Interviewer: How does an antibody grip a site that mixes arginine and lysine with aspartates, an exposed phenylalanine and a greasy, proline-rich loop? The target is a bacterial 4-fold beta flower domain-containing protein.

Its sequence is: MSQNQQRIIPLYASNGEAEAFLVFPYLFNRGGEWIGWVTPKRDVYSVMGNYVGYLTDDKRITRKRSEDELKPRLQPPSKPGKIATPASIPLAPLMGDLPHSLVDVLLDEPDRLHTVDSGELREDMD

The starting antibody Fv is: VH: QVQLVQSGAEVKKPGASVKVSCKGSGYTFTTHDIHWVRQAPGQRLEWIGEIAPPRGDTKYNQKFKGRVTLTVDISASTAYMELSSLRSEDTAVYYCAREQLLEGLFGIDIWGQGTLVTVSS VL: DVVMTQSPLSLPVTPGEPASISCRSSQSLLVGGGTNLLNWYLQKPGQSPQLLIYGASNRFSGVPDRFSGSGSGTDFTLKISRVEAEDVGVYYCMQDLFFPLTFGQGTKVEIK

The two are predicted to dock like this:
């Protein structure tokens, strides 16, 4: 029996669904598999080290639609073990709309956060 | 400015219940979890539990096993803590506190002023 | 529960002198990226706690630079380089990696 339950912080899409789980610095999908990571500056990266977006106070991941700031690729941390995530989390209340200039990554571009195997199979690497 | 303002002091008899309010202002109430912490005279701070305002999801310290209920009223930007079956050991100052994202970390940053609950016969 | 142990529990100081407070946790608070989920709070007389240090070593907004935090894993230290009269109160460490969240016993800093 586990003595202490580690805090797992759910991250949300704008529709209120918890689509990622933060155990700093790691992000996991609903299956508890590693899909990305977060820097202390709130920048979000894929498991391949590509910039994905920014972690907001209301626990969403956003990206500027224009992509007018390109951040360099960063070396990812060592791959973590799989975690057990909650089987379900109730929907959050209606979240505030994002400005049109921002993309809700977990809602509109979920493939930017992917497992290592899925990322290796993603298309247009050129 | 971010503030948490709590209801006033309470005097209760053993076996009664108390409900403390905590009104948040200066920030978006639904984006931050609210924690409750108490401090008995001369004792360390003791975490009671937390509530996530959007749906009212809660996590409780097992020590309070069924005696504490945390709720929120989103329209009033107010969190509540109700403690039932009060004992003299429950005499303490009760604090609400906000959790915020601090550079990739979540942590308690802002505390209410505290509410003294005195349980005496 | 993760036990947080502070020492000393009482720390009388002369103004202008340094102060050092130790906090030890019964489990490691270190997570990936070298981050430790350990916070320090000051509770001044008659006031609620206020955040001083988060993530073991980061000063919260508005906290004077005479306060510094260090340590990793299970052993942490808060230092005040030159104690001022306004620094009196009880200092607490807190871990927020595991449920339930737990605090140290407190270290009362007072002017002698």
């Amino acid at each position: 029996m586990s003595q202490n339950q580690q805090r797992i912080i759910p991250l949300y899409a704008s529709n209120g669904e918890a689509e990622a789980f933060l155990v700093f610095p790691y992000l996991f999908n609903r299956g508890g598999e590693w899909i990305g990571w977060v820097t202390p500056k709130r920048d979000v990266y894929s498991v391949m080290g590509n910039y994905v977006g920014y972690l907001t106070d209301d626990k969403r991941i956003t990206r500027k639609r224009s992509e007018d700031e390109l951040k360099p690729r960063l070396q990812p941390p060592s791959k973590p073990g799989k975690i057990a995530t909650p089987a379900s989390i109730p929907l959050a209340p209606l979240m505030g709309d994002l400005p049109h200039s921002l993309v809700d990554v977990l809602l509109d571009e979920p493939d930017r956060l992917h497992t290592v195997d899925s990322g290796e199979l993603r298309e247009d690497m050129d | 400015q971010v503030q948490l303002v709590q209801s006033g002091a309470e005097v209760k008899k053993p076996g009664a219940s108390v409900k403390v309010s905590c009104k948040g202002s200066g920030y978006t109430f639904t984006t931050h979890d609210i924690h409750w912490v108490r401090q008995a005279p001369g004792q360390r701070l003791e975490w009671i539990g937390e509530i996530a305002p959007p749906r009212g999801d809660t996590k409780y310290n097992q020590k309070f096993k069924g005696r504490v209920t945390l709720t929120v009223d989103i329209s009033a930007s107010t969190a509540y803590m109700e403690l039932s079956s009060l004992r003299s050991e429950d005499t303490a100052v009760y604090y609400c506190a906000r959790e915020q994202l601090l550079e990739g970390l979540f942590g308690i940053d802002i505390w209410g002023q505290g509410t003294l609950v005195t349980v005496s016969s | 529960d993760v036990v947080m142990t502070q020492s000393p529990l009482s720390l009388p100081v002369t103004p202008g002198e340094p102060a050092s407070i130790s906090c030890r946790s019964s489990q490691s608070l270190l997570v990936g990226g070298g981050t430790n989920l350990l916070n320090w709070y000051l509770q001044k007389p008659g006031q609620s706690p206020q955040l001083l240090i988060y993530g073991a070593s980061n000063r919260f907004s508005g906290v004077p630079d005479r306060f510094s935090g260090s340590g990793s894993g299970t052993d942490f230290t808060l230092k005040i380089s030159r104690v001022e009269a306004e620094d009196v109160g009880v200092y607490y460490c807190m871990q927020d990696l595991f449920f339930p969240l737990t605090f140290g016993q407190g270290t009362k800093v007072e002017i002698k």

Designer: It has to pair charges and cover nonpolar surface at once. Every structure here is modelled, and every verdict on binding is computed from those models, not measured. H: and L: mark the antibody's heavy and light chains, and target residues have no prefix. Numbering is sequential along each chain. Each mutant is built on the reference, the best design so far.

Interviewer: H:D33 in CDR-H1 forms a salt bridge with K59, while H:E103 in CDR-H3 grazes P40 and R42. Tighter or looser binding after H:D33S/H:E103G?

Designer: Predicted tighter, so this becomes the reference. Serine makes no lasting contact and glycine only skims T39 through R42, but H:T30 now meets L94 and L:V31 meets P25. Glycine may relax the loop enough to offset the lost salt bridge, though neither mutation is isolated.

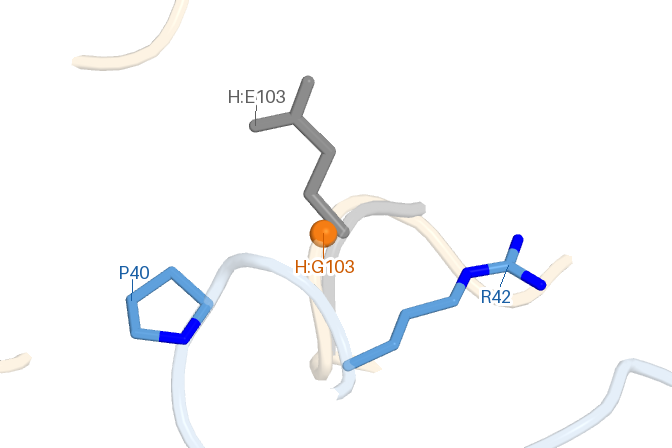
H:E103G, with the old side chain gray, the new residue orange, and target P40 and R42 blue. These views use one predicted model apiece and draw its polar contacts as dashes; the text follows the consensus of the predictions, so the two can differ.

Interviewer: H:R55 in CDR-H2 rests on L91, and L:F98 in CDR-L3 on N4 and Q6. Does H:R55L/L:F98Y improve, impair or maintain binding?

Designer: It likely impairs it greatly. No reliable bound arrangement emerges, so contacts cannot say whether the lost arginine or the added hydroxyl is responsible.

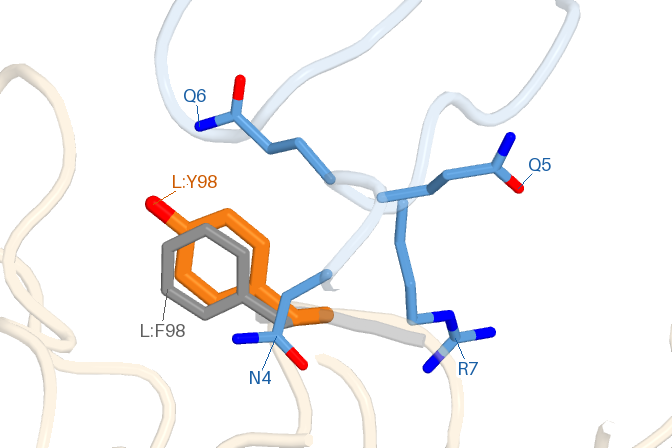
L:F98Y laid onto the reference pose, beside target N4 through R7.

Interviewer: H:L105V/L:F98L shortens a CDR-H3 leucine lying against F24 and removes the ring on N4 and Q6. How should it rank?

Designer: Far below the reference, with no dependable predicted pose. The smaller side chains may cover their patches poorly, but this pair cannot apportion the loss.

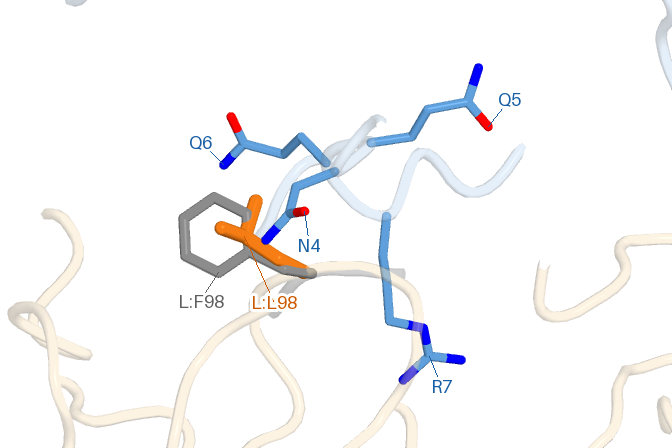
L:F98L with target N4, Q5, Q6 and R7.

Interviewer: H:H35 in CDR-H1 just brushes R7. After H:H35D, how well does the antibody bind?

Designer: Probably less well than before, and its modelled placement is uncertain. An acid near arginine sounds attractive, but H:E50 and H:E99 already pair with R7, so another may crowd negative charge together.

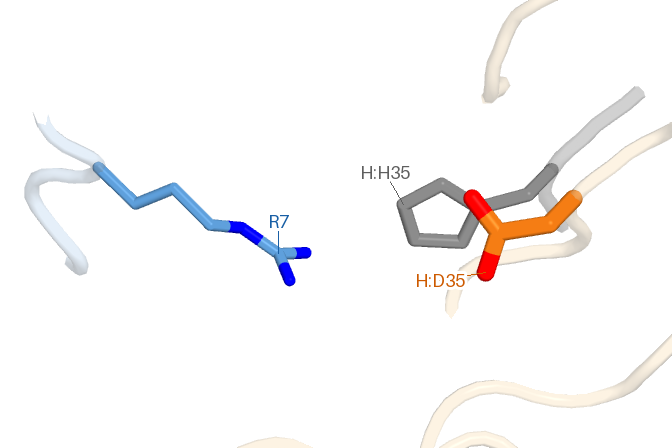
H:H35D near target R7.

Interviewer: In CDR-H2, H:P54 sits against P93 and H:R55 against L91. Tighter or looser after H:P54I/H:R55N?

Designer: Much tighter in the prediction, and both carry forward. Isoleucine packs against A92 and M95. Asparagine hydrogen-bonds to Y12 and the P90 backbone while nestling against P90 and A92. Framework H:I74 takes over from H:T30 on L94, and H:D57 loses a hydrogen bond to the L91 backbone. Together, a nonpolar side chain and a short amide seem to suit a greasy loop with exposed polar groups.

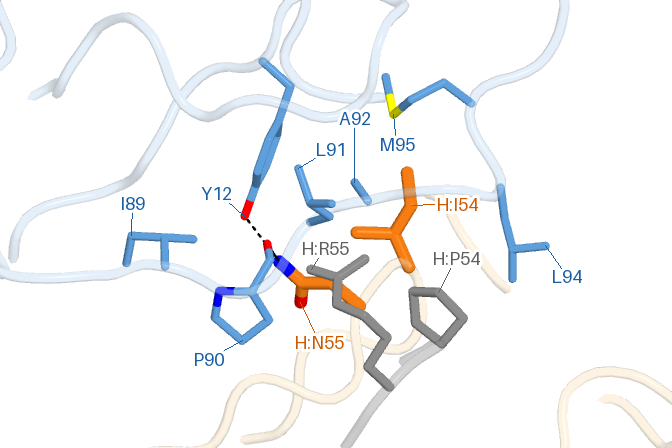
H:P54I/H:R55N with target Y12 and loop residues including P90, A92 and M95.

Interviewer: H:T31 in CDR-H1 touches D58, and L:T35 in CDR-L1 touches F24. What is your estimate for H:T31H/L:T35D?

Designer: It likely impairs binding severely, and the model finds no convincing placement. Charge beside the F24 ring could be costly, or histidine too bulky beside D58.

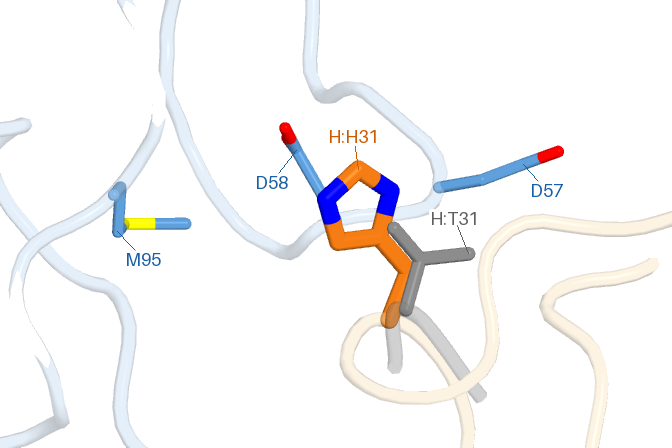
H:T31H with target D57, D58 and M95.

Interviewer: H:D57 in CDR-H2 lies against P90. Where does H:D57L rank?

Designer: Level with the reference in predicted binding, so aspartate stays. Leucine reaches I89 as well as P90, but the extra nonpolar contact brings no clear benefit, suggesting a tolerant position.

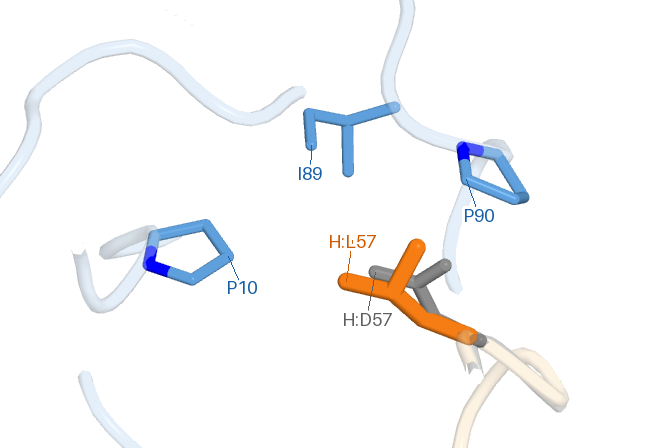
H:D57L with target P10, I89 and P90.

Interviewer: H:G103 only skims T39 through R42. How well does the antibody bind after H:G103Y?

Designer: Probably about as well as before, so glycine remains. The modelled ring leans on P40. Since a large residue also fits, glycine's flexibility appears not to be essential.

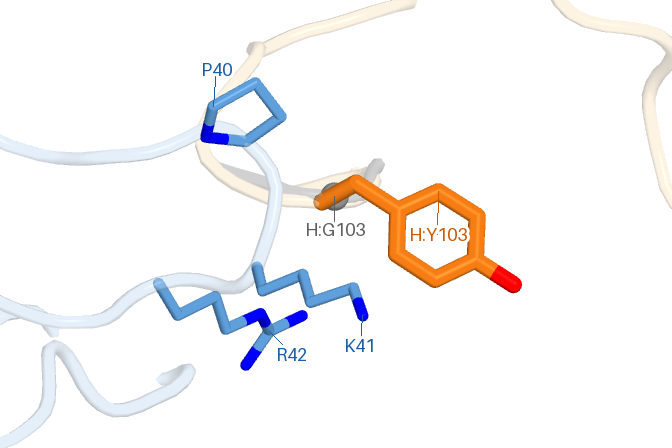
H:G103Y with target P40, K41 and R42.

Interviewer: H:E99 in CDR-H3 makes a salt bridge with R7. Tighter or looser after H:E99D?

Designer: Predicted looser. Aspartate holds no stable contact, and the antibody shifts. H:T31 gains contacts with D57 and K59, but H:I74 leaves L94, and the backbone hydrogen bonds from H:L101 to R42 and H:G104 to P40 disappear. The charge is unchanged, so glutamate's reach seems to matter.

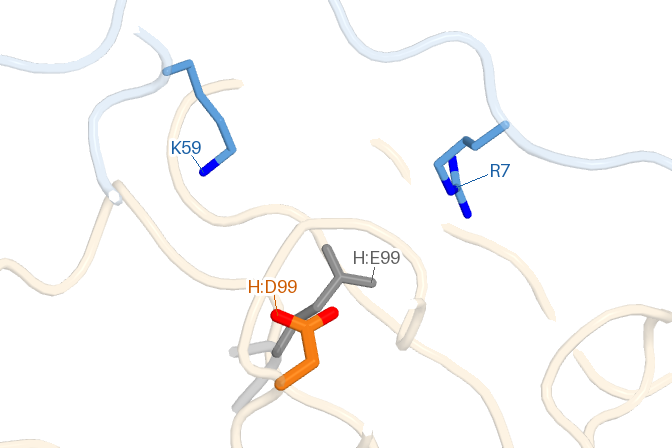
H:E99D with target R7 and K59.

Interviewer: H:I54 contacts A92 and M95, while H:N55 hydrogen-bonds to Y12 and P90. Would H:I54L/H:N55V improve, impair or maintain binding?

Designer: It is expected to impair it sharply, leaving no trustworthy pose. Valine cannot make the amide's hydrogen bonds, a plausible cause, although leucine's different branching may contribute.

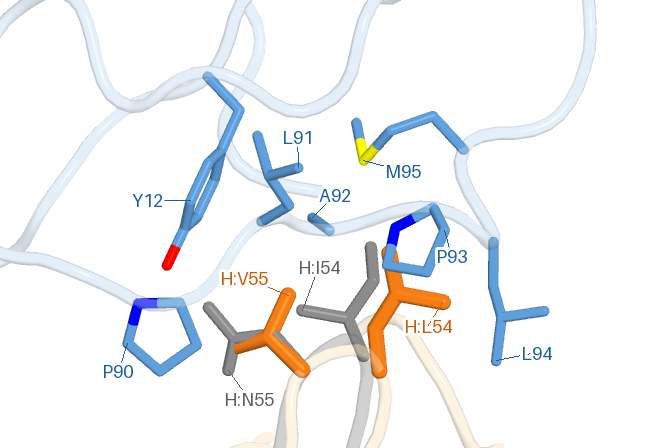
H:I54L/H:N55V laid onto the reference pose, with target Y12 and P90 through M95.

Interviewer: H:T30 in CDR-H1 hardly reaches L94. H:L101 in CDR-H3 packs against R42 and L55, its backbone hydrogen-bonding to R42. How does H:T30W/H:L101V rank?

Designer: Far below the reference, with the predicted complex unresolved. Valine may fall short of the surface leucine covers, or tryptophan may not fit.

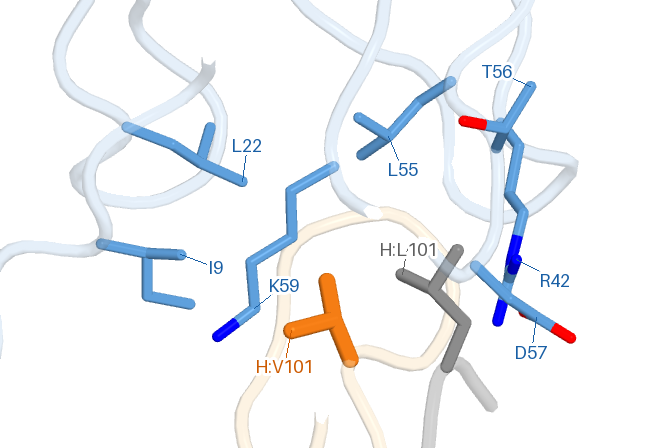
H:L101V amid target residues including R42, L55 and D57.

Interviewer: H:S33 grazes K59. L:F99 in CDR-L3 lies along R7 and shares a backbone hydrogen bond with Q5. After H:S33D/L:F99D, how well does the antibody bind?

Designer: Probably better than before, making this the reference. In the model, H:D33 regains its salt bridge with K59, while L:D99 keeps both the Q5 bond and the R7 packing. Acids plausibly suit this basic patch, but the credit belongs to the pair.

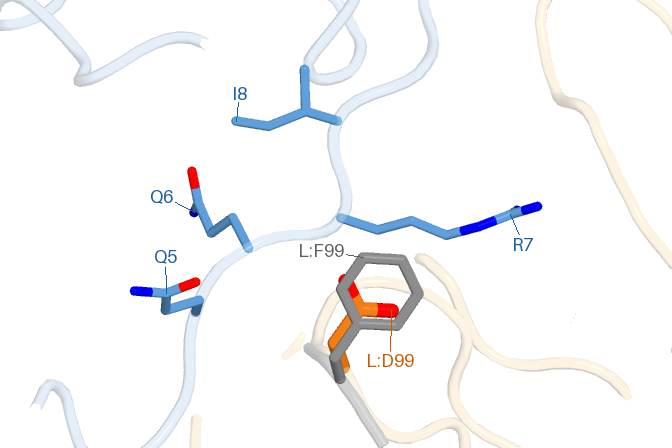
L:F99D with target Q5 through I8.

Interviewer: L:F98 still rests on N4 and Q6. Tighter or looser with L:F98L alone?

Designer: Much looser, by prediction. Leucine touches the same residues, but L:V2 and L:Q27 lose hold of N4. A new salt bridge from L:D99 to R7 and a hydrogen bond from H:K59 to the I8 backbone do not compensate. The ring may position the target's N-terminal segment, and its removal could be enough to explain H:L105V/L:F98L.

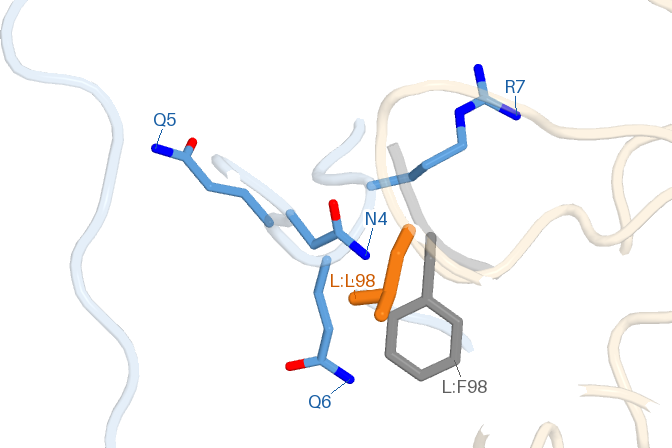
L:F98L beside target N4 through R7.

Interviewer: H:D33Q puts a neutral amide in place of the acid paired with K59. What effect do you estimate?

Designer: It likely impairs binding. Modelled glutamine only brushes K59, suggesting that the salt bridge is useful in this reference.

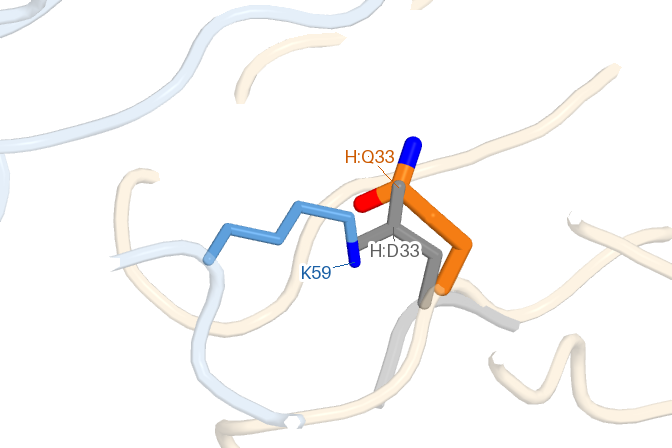
H:D33Q near target K59.

Interviewer: H:D33E keeps the charge of that K59 partner and lengthens it. Where does it rank?

Designer: Below the reference in the prediction. Glutamate finds no steady partner on the target, so placement seems to count as well as charge. Here the shorter acid is favored, the reverse of H:E99.

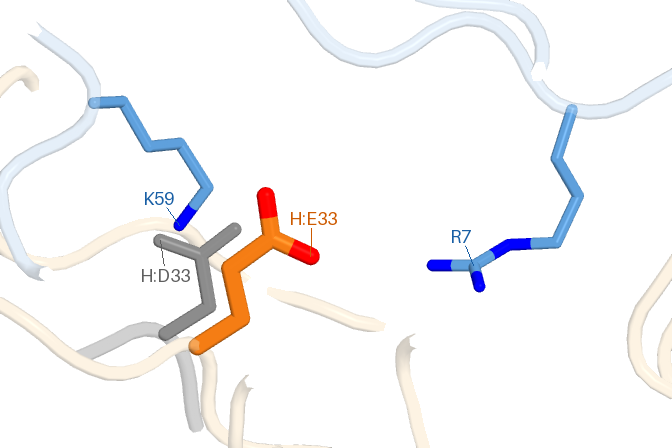
H:D33E with target R7 and K59.

Interviewer: H:K59 in CDR-H2 lightly touches R7 and I8, and L:V31 in CDR-L1 covers F24 and P25. How well does H:K59V/L:V31L bind?

Designer: Probably far less well than the reference. In the model, H:V59 makes no persistent contact, and L:L31 keeps F24 but loses P25. L:V2 also leaves N4, and L:D99 stops packing against R7. Either mutation might disturb how the light chain sits.

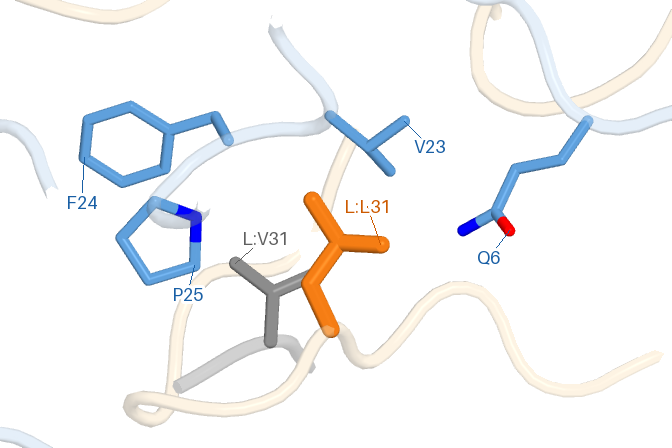
L:V31L with target Q6, V23, F24 and P25.

Interviewer: H:Q100 in CDR-H3 makes glancing contact with the target's D57. Tighter or looser after H:Q100S?

Designer: Predicted tighter, and it is kept. Serine also only grazes D57, but the neighboring H:L101 backbone gains a hydrogen bond to it, while L:Q27 loses its bond to N4. The benefit looks indirect, perhaps because a smaller side chain lets the loop settle.

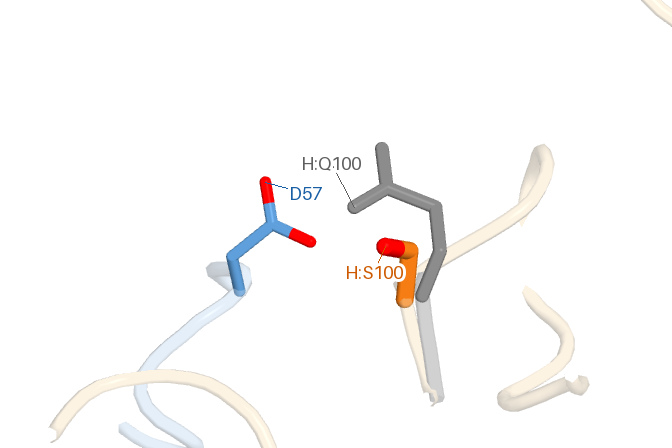
H:Q100S near target D57.

Interviewer: Which design ranks highest overall?

Designer: That one, predicted to bind far better than the start. It carries H:P54I/H:R55N/H:Q100S/H:E103G/L:F99D, with H:D33 back as it began.

Its sequence is: VH: QVQLVQSGAEVKKPGASVKVSCKGSGYTFTTHDIHWVRQAPGQRLEWIGEIAPINGDTKYNQKFKGRVTLTVDISASTAYMELSSLRSEDTAVYYCARESLLGGLFGIDIWGQGTLVTVSS VL: DVVMTQSPLSLPVTPGEPASISCRSSQSLLVGGGTNLLNWYLQKPGQSPQLLIYGASNRFSGVPDRFSGSGSGTDFTLKISRVEAEDVGVYYCMQDLFDPLTFGQGTKVEIK

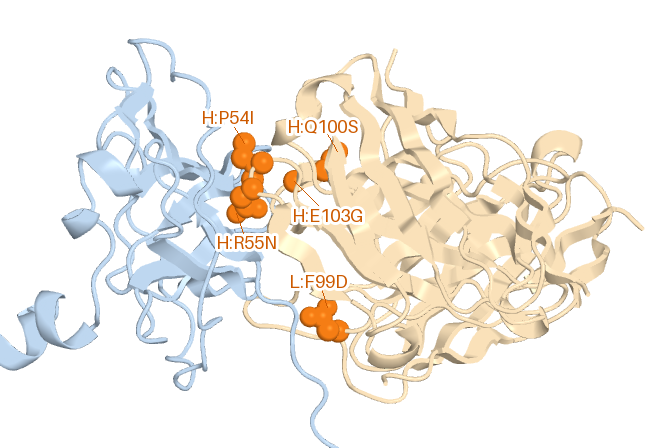
The whole final complex, target pale blue and antibody pale orange, with side chains that differ from the start as orange spheres.

Interviewer: So what does this target want from a binder?

Designer: The predictions favor acids of matched length at the basic patch: H:D33 for K59, H:E50 for R7 and H:E99 reaching both, with L:D99 alongside R7. At the P90 to M95 loop, they favor nonpolar H:I54 together with the hydrogen-bonding amide of H:N55. Against N4 and Q6, they favor the phenyl ring of L:F98.

Nonpolar side chains carry much of the remaining modelled interface. H:L101 lies on R42 and L55, H:F106 on I9 and L22, and H:L105, L:V31 and L:T35 surround F24. Small H:S100 is preferred to glutamine, while H:D57 and H:G103 tolerate the larger replacements tried.

The predictions argue against swapping acid lengths at H:D33 or H:E99, putting glutamine at H:D33, adding an acid at H:H35, or trading L:F98 for leucine. Changes around F24 and at H:L101 also call for caution, though that evidence comes only from paired mutations.